Student: The target is the electron transfer subunit of dihydroorotate dehydrogenase B (NAD(+)), from the Cyanobacteriota/Melainabacteria group.

Its sequence is: MQEKCRILDHQKVAPFHFKITLVSKYISSHAEPGQFVNVRCSQDYDPLLRRPLGVHNVNPEEEIFELLYEIVGKGTELLSKHQVGQEIDILGPLGNGFDINKDKKVAILVAGGMGVAPLLYLAKFLRSTIHDPRSIHILIGTKTKELILAEKEFKTLTDNVIVSTDDGSYGKKGFVSDVLLETLDPRTIDASATIYACGPKPMLKAIAEIAFQKKIDCQVSMEARMACGIGTCLGCVINTTKGYQKVCDDGPVFDAKEIVWTS

The starting minibinder, 82 residues long, is: NEREREIEILENKLQELMGRLQAAMEEKAELEQMLAEVQNQGGDQELIMKVQEMIAGVEMEMIELMQVMMDLMEEIAELRAQ

A model of the two together, with the target as the first chain:
Amino acid sequence: MQEKCRILDHQKVAPFHFKITLVSKYISSHAEPGQFVNVRCSQDYDPLLRRPLGVHNVNPEEEIFELLYEIVGKGTELLSKHQVGQEIDILGPLGNGFDINKDKKVAILVAGGMGVAPLLYLAKFLRSTIHDPRSIHILIGTKTKELILAEKEFKTLTDNVIVSTDDGSYGKKGFVSDVLLETLDPRTIDASATIYACGPKPMLKAIAEIAFQKKIDCQVSMEARMACGIGTCLGCVINTTKGYQKVCDDGPVFDAKEIVWTS
Amino acid sequence: NEREREIEILENKLQELMGRLQAAMEEKAELEQMLAEVQNQGGDQELIMKVQEMIAGVEMEMIELMQVMMDLMEEIAELRAQ
Repeated sequence: MQEKCRILDHQKVAPFHFKITLVSKYISSHAEPGQFVNVRCSQDYDPLLRRPLGVHNVNPEEEIFELLYEIVGKGTELLSKHQVGQEIDILGPLGNGFDINKDKKVAILVAGGMGVAPLLYLAKFLRSTIHDPRSIHILIGTKTKELILAEKEFKTLTDNVIVSTDDGSYGKKGFVSDVLLETLDPRTIDASATIYACGPKPMLKAIAEIAFQKKIDCQVSMEARMACGIGTCLGCVINTTKGYQKVCDDGPVFDAKEIVWTS
Repeated sequence: NEREREIEILENKLQELMGRLQAAMEEKAELEQMLAEVQNQGGDQELIMKVQEMIAGVEMEMIELMQVMMDLMEEIAELRAQ
């Protein structure tokens, strides 16, 4: 569905990172966790200035949805200059979201950098189906404390929010994959768990390898790859067991076992 | 001081974009290898065109990354000259 959505709010939430709130009855009611929208970033007609952005949050009763994005090119730079009250041409919701198995009792969400963007909506959705907030684990990894996004929002959903920074400036020092290994203590986590990961490809590879070794179901969203550049349907390709596939067509969410991680 | 911190933020962003540019260069090289293999095997013209479109998309991504990187380098230089 293509529509013009009014900007209700638009805030810088970290250096080069913005959160935009848009009015849409259709998207707020139909978007599923892990889906994205195509955003027209320019008032001029330029087909290369559309960008796929993952749905960060929805509120159907207020008829709003949120997008979280980073400036990584001309399109996202132009988007960041849009003002409250303006309208943006939005196409969506698009893509294949997370496959949520209600028989799974434990959810472990692993976010690297901008990977927090689709995982907030997923965490909110899972909180409506997993009653015990102690069964939802949120692991956030960034390079430095200045790049931490959405920690406060995740903490409204569960106390099990752990942040790691590569430089140790906040939370645990090191990679979020090390935090995942600590979280997968067999005394507290069993085969009823599902790992949901979004972030840089090296992180996703590490998470997928851990999930494979531990025999835990794992889904990965390649959305962070889509949001890094021009974001056209032509630009984001991954290697799968079925061959090369476009993230915008066949994803952004994949079963981790389907991805060919080797170079 | 505050200027030094601002420069550090910009330098960290620049370093991140350099990493993304390198990743895009590697992806382009992989797609070019795929294109050569498809062409060498007498591949379907539709598949050849699709891979060529993917390469063009990655090239546009590289251009956009370089434009933002140039803007950041200019801003860093201006702050250091103050």

What is the site like?

Tutor: Two binder helices lie across target loops, strands and helices. The target offers nonpolar surface at F16, I230, V237 and Y244, amid charged residues such as R51, E70, K74, R225 and K246. Every structure and outcome here is computed rather than measured.

Student: Binder M34, in helix 1, rests against target Y244, and L65, in helix 2, grazes target V72. Are M34Y and L65M likely to make the binder stickier?

Tutor: No, binding is predicted to be about unchanged, so the starting design remains our baseline. Y34 and M65 keep the same partners. Binder L31 and M54 gain contact with Y244, while binder E64 stops packing against target K74, perhaps an even trade.

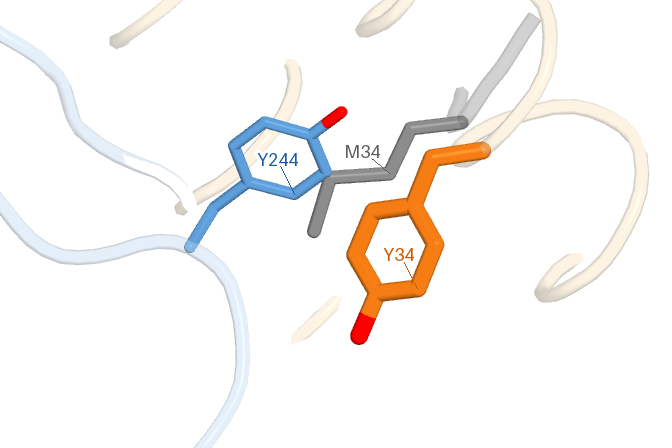
M34Y beside target Y244, with the old side chain gray, the new one orange and the target blue. These views use one predicted model apiece and draw its polar contacts as dashes; the description keeps to bonds found in a majority of the models.

Student: Binder E16 sits near the like-charged target E70. E64 forms a salt bridge with target R51, hydrogen-bonds to K74's backbone and leans on K74 and I230. Do E16W and E64T undermine what the baseline does well?

Tutor: Yes, severely, in the prediction. No reliable pose emerges. Threonine is short and neutral, so it may forfeit E64's network, though the tryptophan could also be responsible.

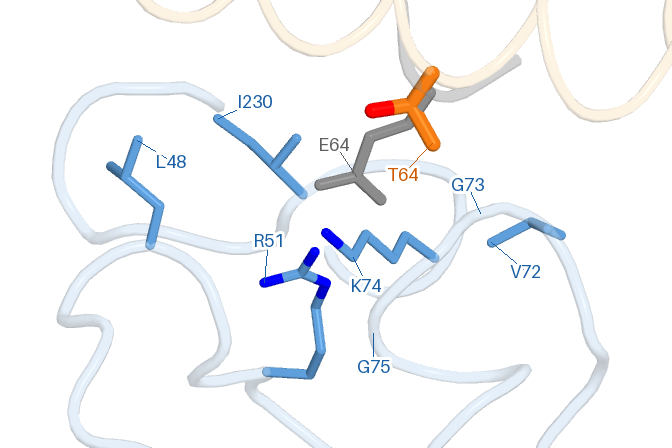
E64T overlaid on the baseline pose, near target R51, K74 and I230.

Student: Binder R20 pairs with target E70, E30 has no lasting partner, and V58 brushes target G235. How's binding affected by R20L, E30W and V58L?

Tutor: Very negatively, the predictions say. The candidate's placement is uncertain, so contacts cannot explain the drop.

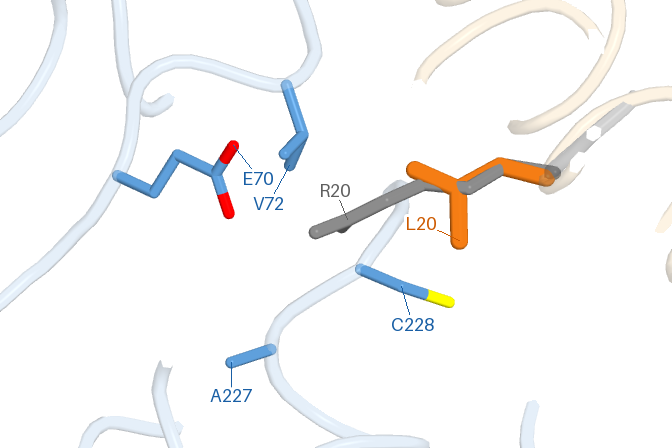
R20L overlaid on the baseline pose, near target E70 and C228.

Student: Are R20D, E30G and M34H, which alter the partners of target E70 and Y244, likely to make it stickier?

Tutor: No, it is predicted to be less sticky, with no dependable pose. Aspartate may repel E70, and glycine may loosen helix 1.

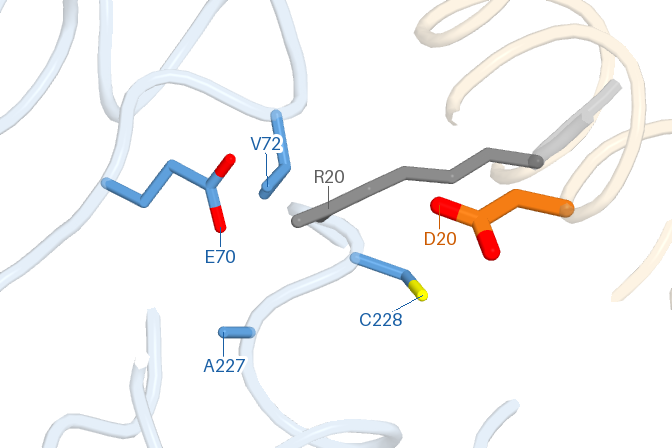
R20D with target E70, V72 and C228.

Student: Binder E27 forms a salt bridge with target R225. Does E27Y, together with R20K beside E70 and the unpartnered position's E30K, undermine the baseline?

Tutor: Yes, computed binding falls sharply, and the pose is unresolved. Removing acids and adding lysine plausibly suits the area around positive R225 poorly.

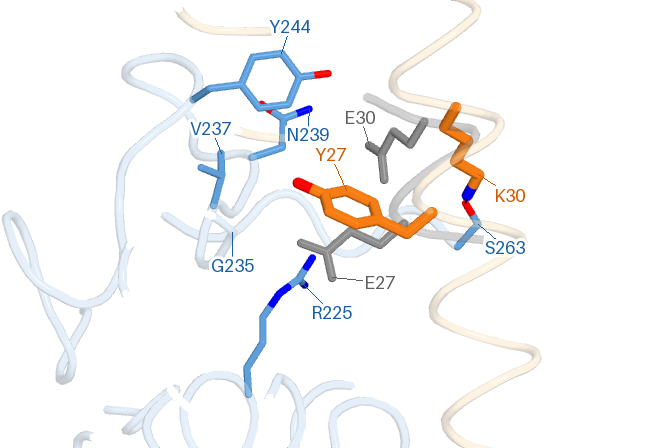
E27Y and E30K with target R225, V237 and Y244.

Student: How's binding affected by E16D and R20N, where the old residues both face target E70?

Tutor: It isn't, really, as modelled, so the baseline stays. N20 has no steady partner, and the binder loses E27's bridge to R225 and E64's hydrogen bond to K74. New salt bridges, from D16 to target K143 and from binder R5 to target E146, may compensate. R20 is evidently replaceable in this setting.

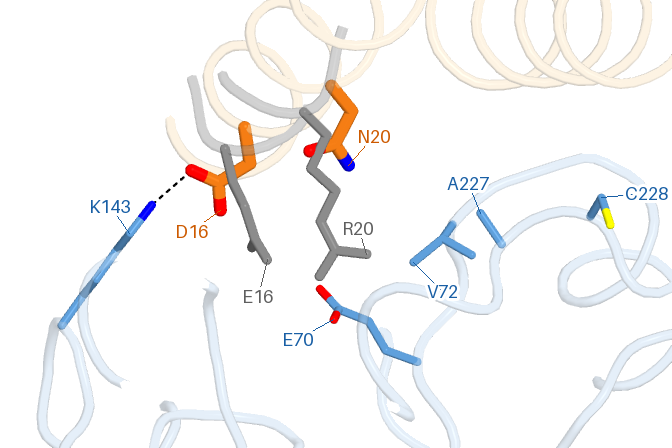
R20N and E16D with target E70, K143 and C228.

Student: Binder K13 lies against target F16, pairs with E70 and hydrogen-bonds to I71's backbone. Is K13M, with E27K opposite target R225, likely to make it stickier?

Tutor: No, it is expected to be far less sticky, and it cannot be placed reliably. Methionine lacks lysine's charged tip, and K27 may repel R225; either could matter.

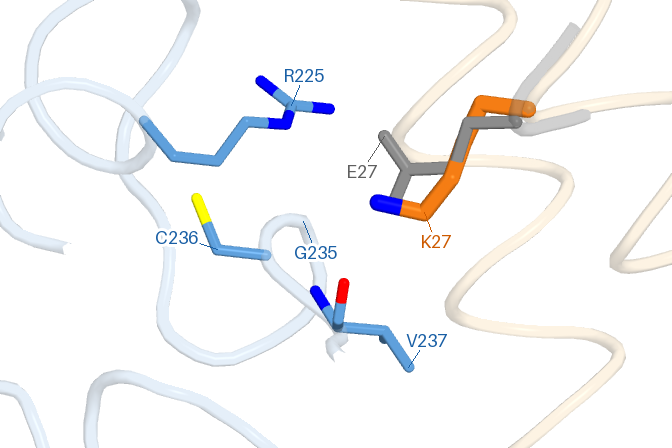
E27K overlaid on the baseline pose, near target R225 and V237.

Student: Binder M60 skims target L48 and I230. Does M60Y, with R20I at the E70 bridge, undermine the baseline?

Tutor: Yes, predicted binding weakens. Without a trustworthy pose, the cause stays open.

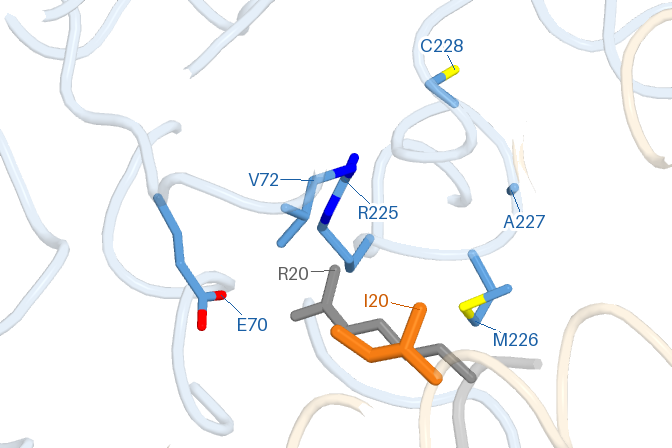
R20I with target E70, R225 and C228.

Student: How's binding affected by E16Q and R20W, beside target E70, plus M34W at the Y244 contact?

Tutor: Negatively, by prediction. The pose is doubtful, but the bulky tryptophans may be hard to accommodate.

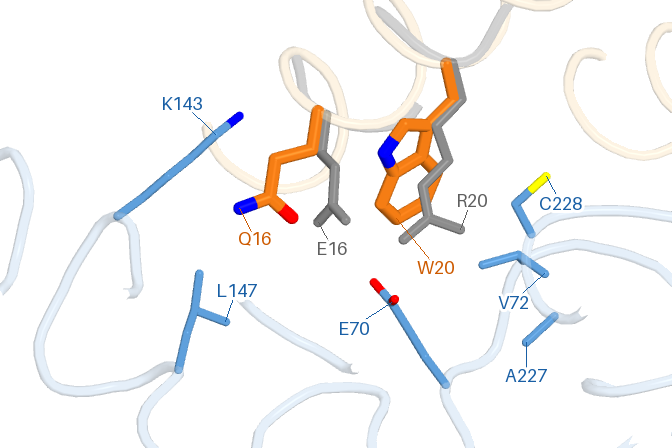
R20W and E16Q overlaid on the baseline pose, near target E70 and K143.

Student: Binder E61 pairs with target R225, as E64 does with R51. Are E61W and E64L likely to make it stickier?

Tutor: No, the modelled candidate is less sticky and has no clear placement. Neither replacement can form a salt bridge with arginine, which may explain the loss.

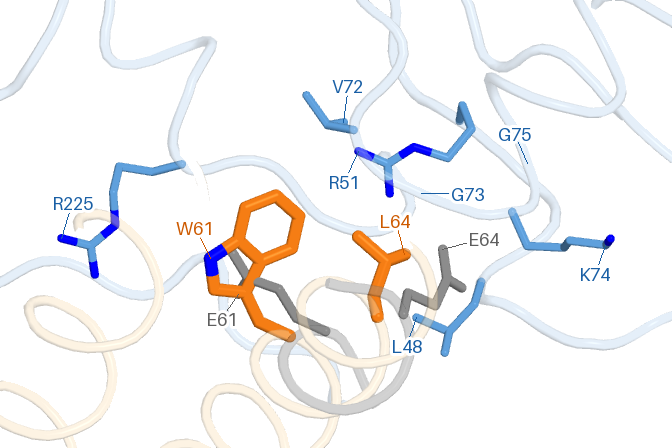
E64L and E61W with target R51, K74 and R225.

Student: Binder D71 sits near another acid, target E77. Does D71G, with E27T at the R225 bridge, undermine the baseline?

Tutor: No, it is predicted to keep pace, though it isn't carried forward. T27 hydrogen-bonds to R225, and G71 makes no persistent contact. A neutral polar partner for R225 may be enough.

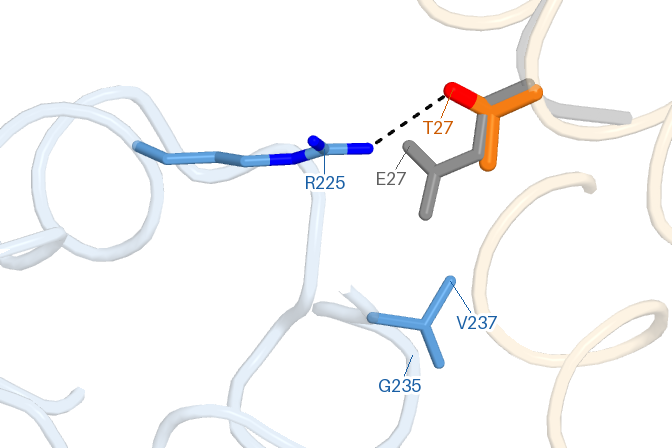
E27T with target R225, G235 and V237.

Student: In helix 2, K50 lies near the like-charged target K246, and M54 rests on target V237. How's binding affected by K50M and M54S?

Tutor: Very positively, in the prediction, and this candidate becomes the baseline. M50 nestles against target V237, Y244 and K246. S54 touches target C236 and V237 and hydrogen-bonds to V237's backbone. Methionine probably replaces repulsion with nonpolar packing, while small serine can approach the backbone, but their contributions can't be separated.

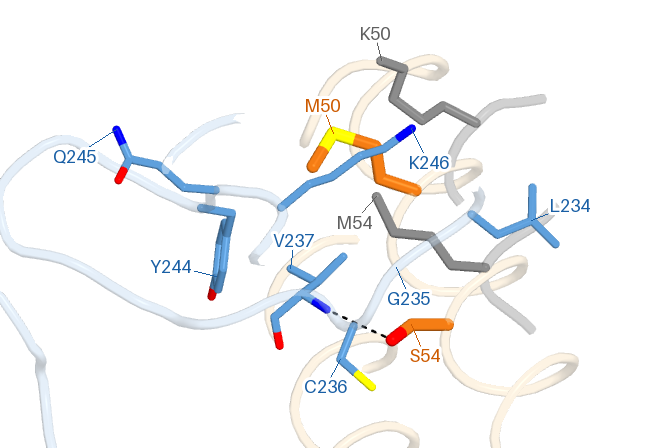
M54S and K50M with target C236, V237, Y244 and K246.

Student: In this baseline, M34 meets target Y244, E61 now lies against target C228 and I230, and L65 against V72. Are M34L, E61D and L65M likely to make it stickier?

Tutor: Yes, it is predicted to be stickier, and all three swaps carry forward. L34 keeps Y244, D61 keeps I230, and M65 brushes target V72 and G73. Binder E64 adds packing with G73 and a hydrogen bond to target G75's backbone. However, S54's hydrogen bond to V237 goes, as does a bridge from binder E30 to target K201. Helix 2 may sit better around E64, though no single swap can be credited.

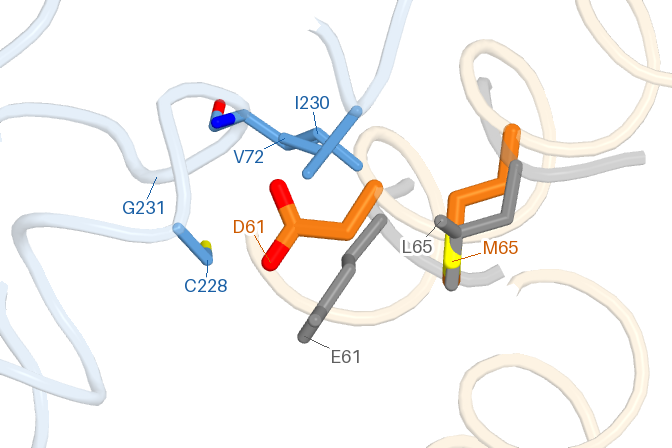
E61D and L65M with target V72, C228 and I230.

Student: Binder K13 still engages target F16, E70 and I71, with E16 near E70. Do K13V and E16K undermine the baseline?

Tutor: Yes, expected binding drops steeply, leaving no convincing pose. Valine lacks lysine's reach and charge, and a lysine at 16 apparently cannot stand in.

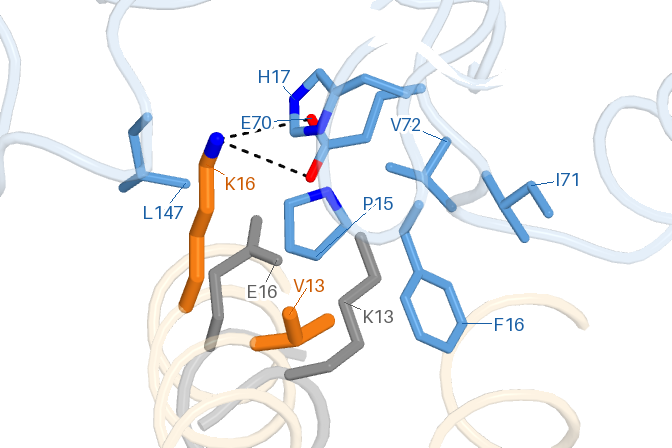
K13V and E16K with target F16, E70 and I71.

Student: Binder E16 and D71 lie near target acids E70 and E77, respectively. How's binding affected by E16D and D71E?

Tutor: Positively, as computed, so both join the baseline. The like charges remain close, and binder E53 loses contact with target L234, but E71 forms a salt bridge with target K74. Glutamate's extra length probably supplies the reach, although D16 may contribute to the gain.

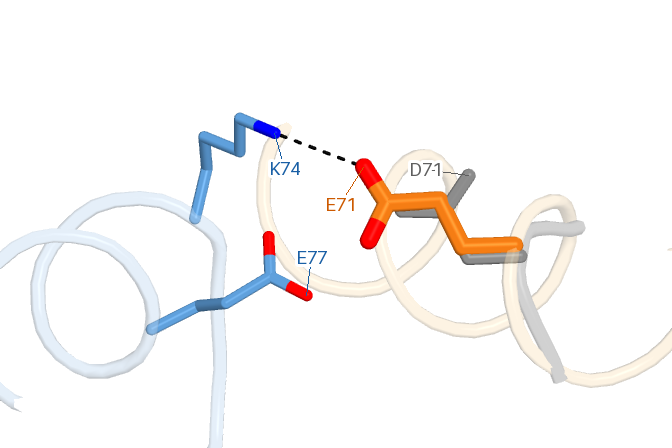
D71E with target K74 and E77.

Student: Which design comes out best overall?

Tutor: That one, carrying E16D, M34L, K50M, M54S, E61D, L65M and D71E. It is predicted to bind far better than the start, with a confidently modelled interface.

Its sequence is: NEREREIEILENKLQDLMGRLQAAMEEKAELEQLLAEVQNQGGDQELIMMVQESIAGVEMDMIEMMQVMMELMEEIAELRAQ

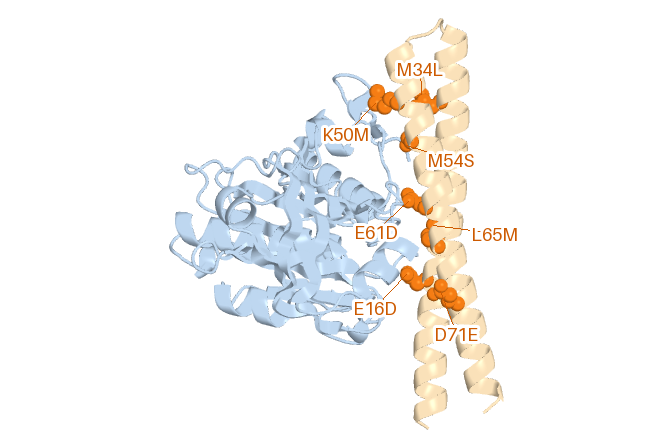
The final complex, with the target pale blue, the binder pale orange and side chains that differ from the start as orange spheres.

Student: What does this target want from a binder?

Tutor: The predictions favor nonpolar side chains at binder 34, 47 and 50, against the target's V237, Y244 and K246 patch, alongside a small polar residue at 54, where serine ends up hydrogen-bonding to G235's backbone. Binder I9, L10 and L72 cover target P15 and F16, while L17 meets V72, V68 meets G73, and D61 and M65 meet I230.

They also favor matched charges: binder K13 and R20 toward target E70, E64 toward R51 and the K74 and G75 backbone, E71 toward K74, E53 toward K246, and an acid or hydrogen-bonding residue at 27 toward R225.

They disfavor lysine at binder 27 or 50, facing positive target residues, and the loss of K13 or E64. Most candidates replacing R20 also fare worse, the one with asparagine being the exception. Since every swap comes with others, these preferences for individual positions remain inferences.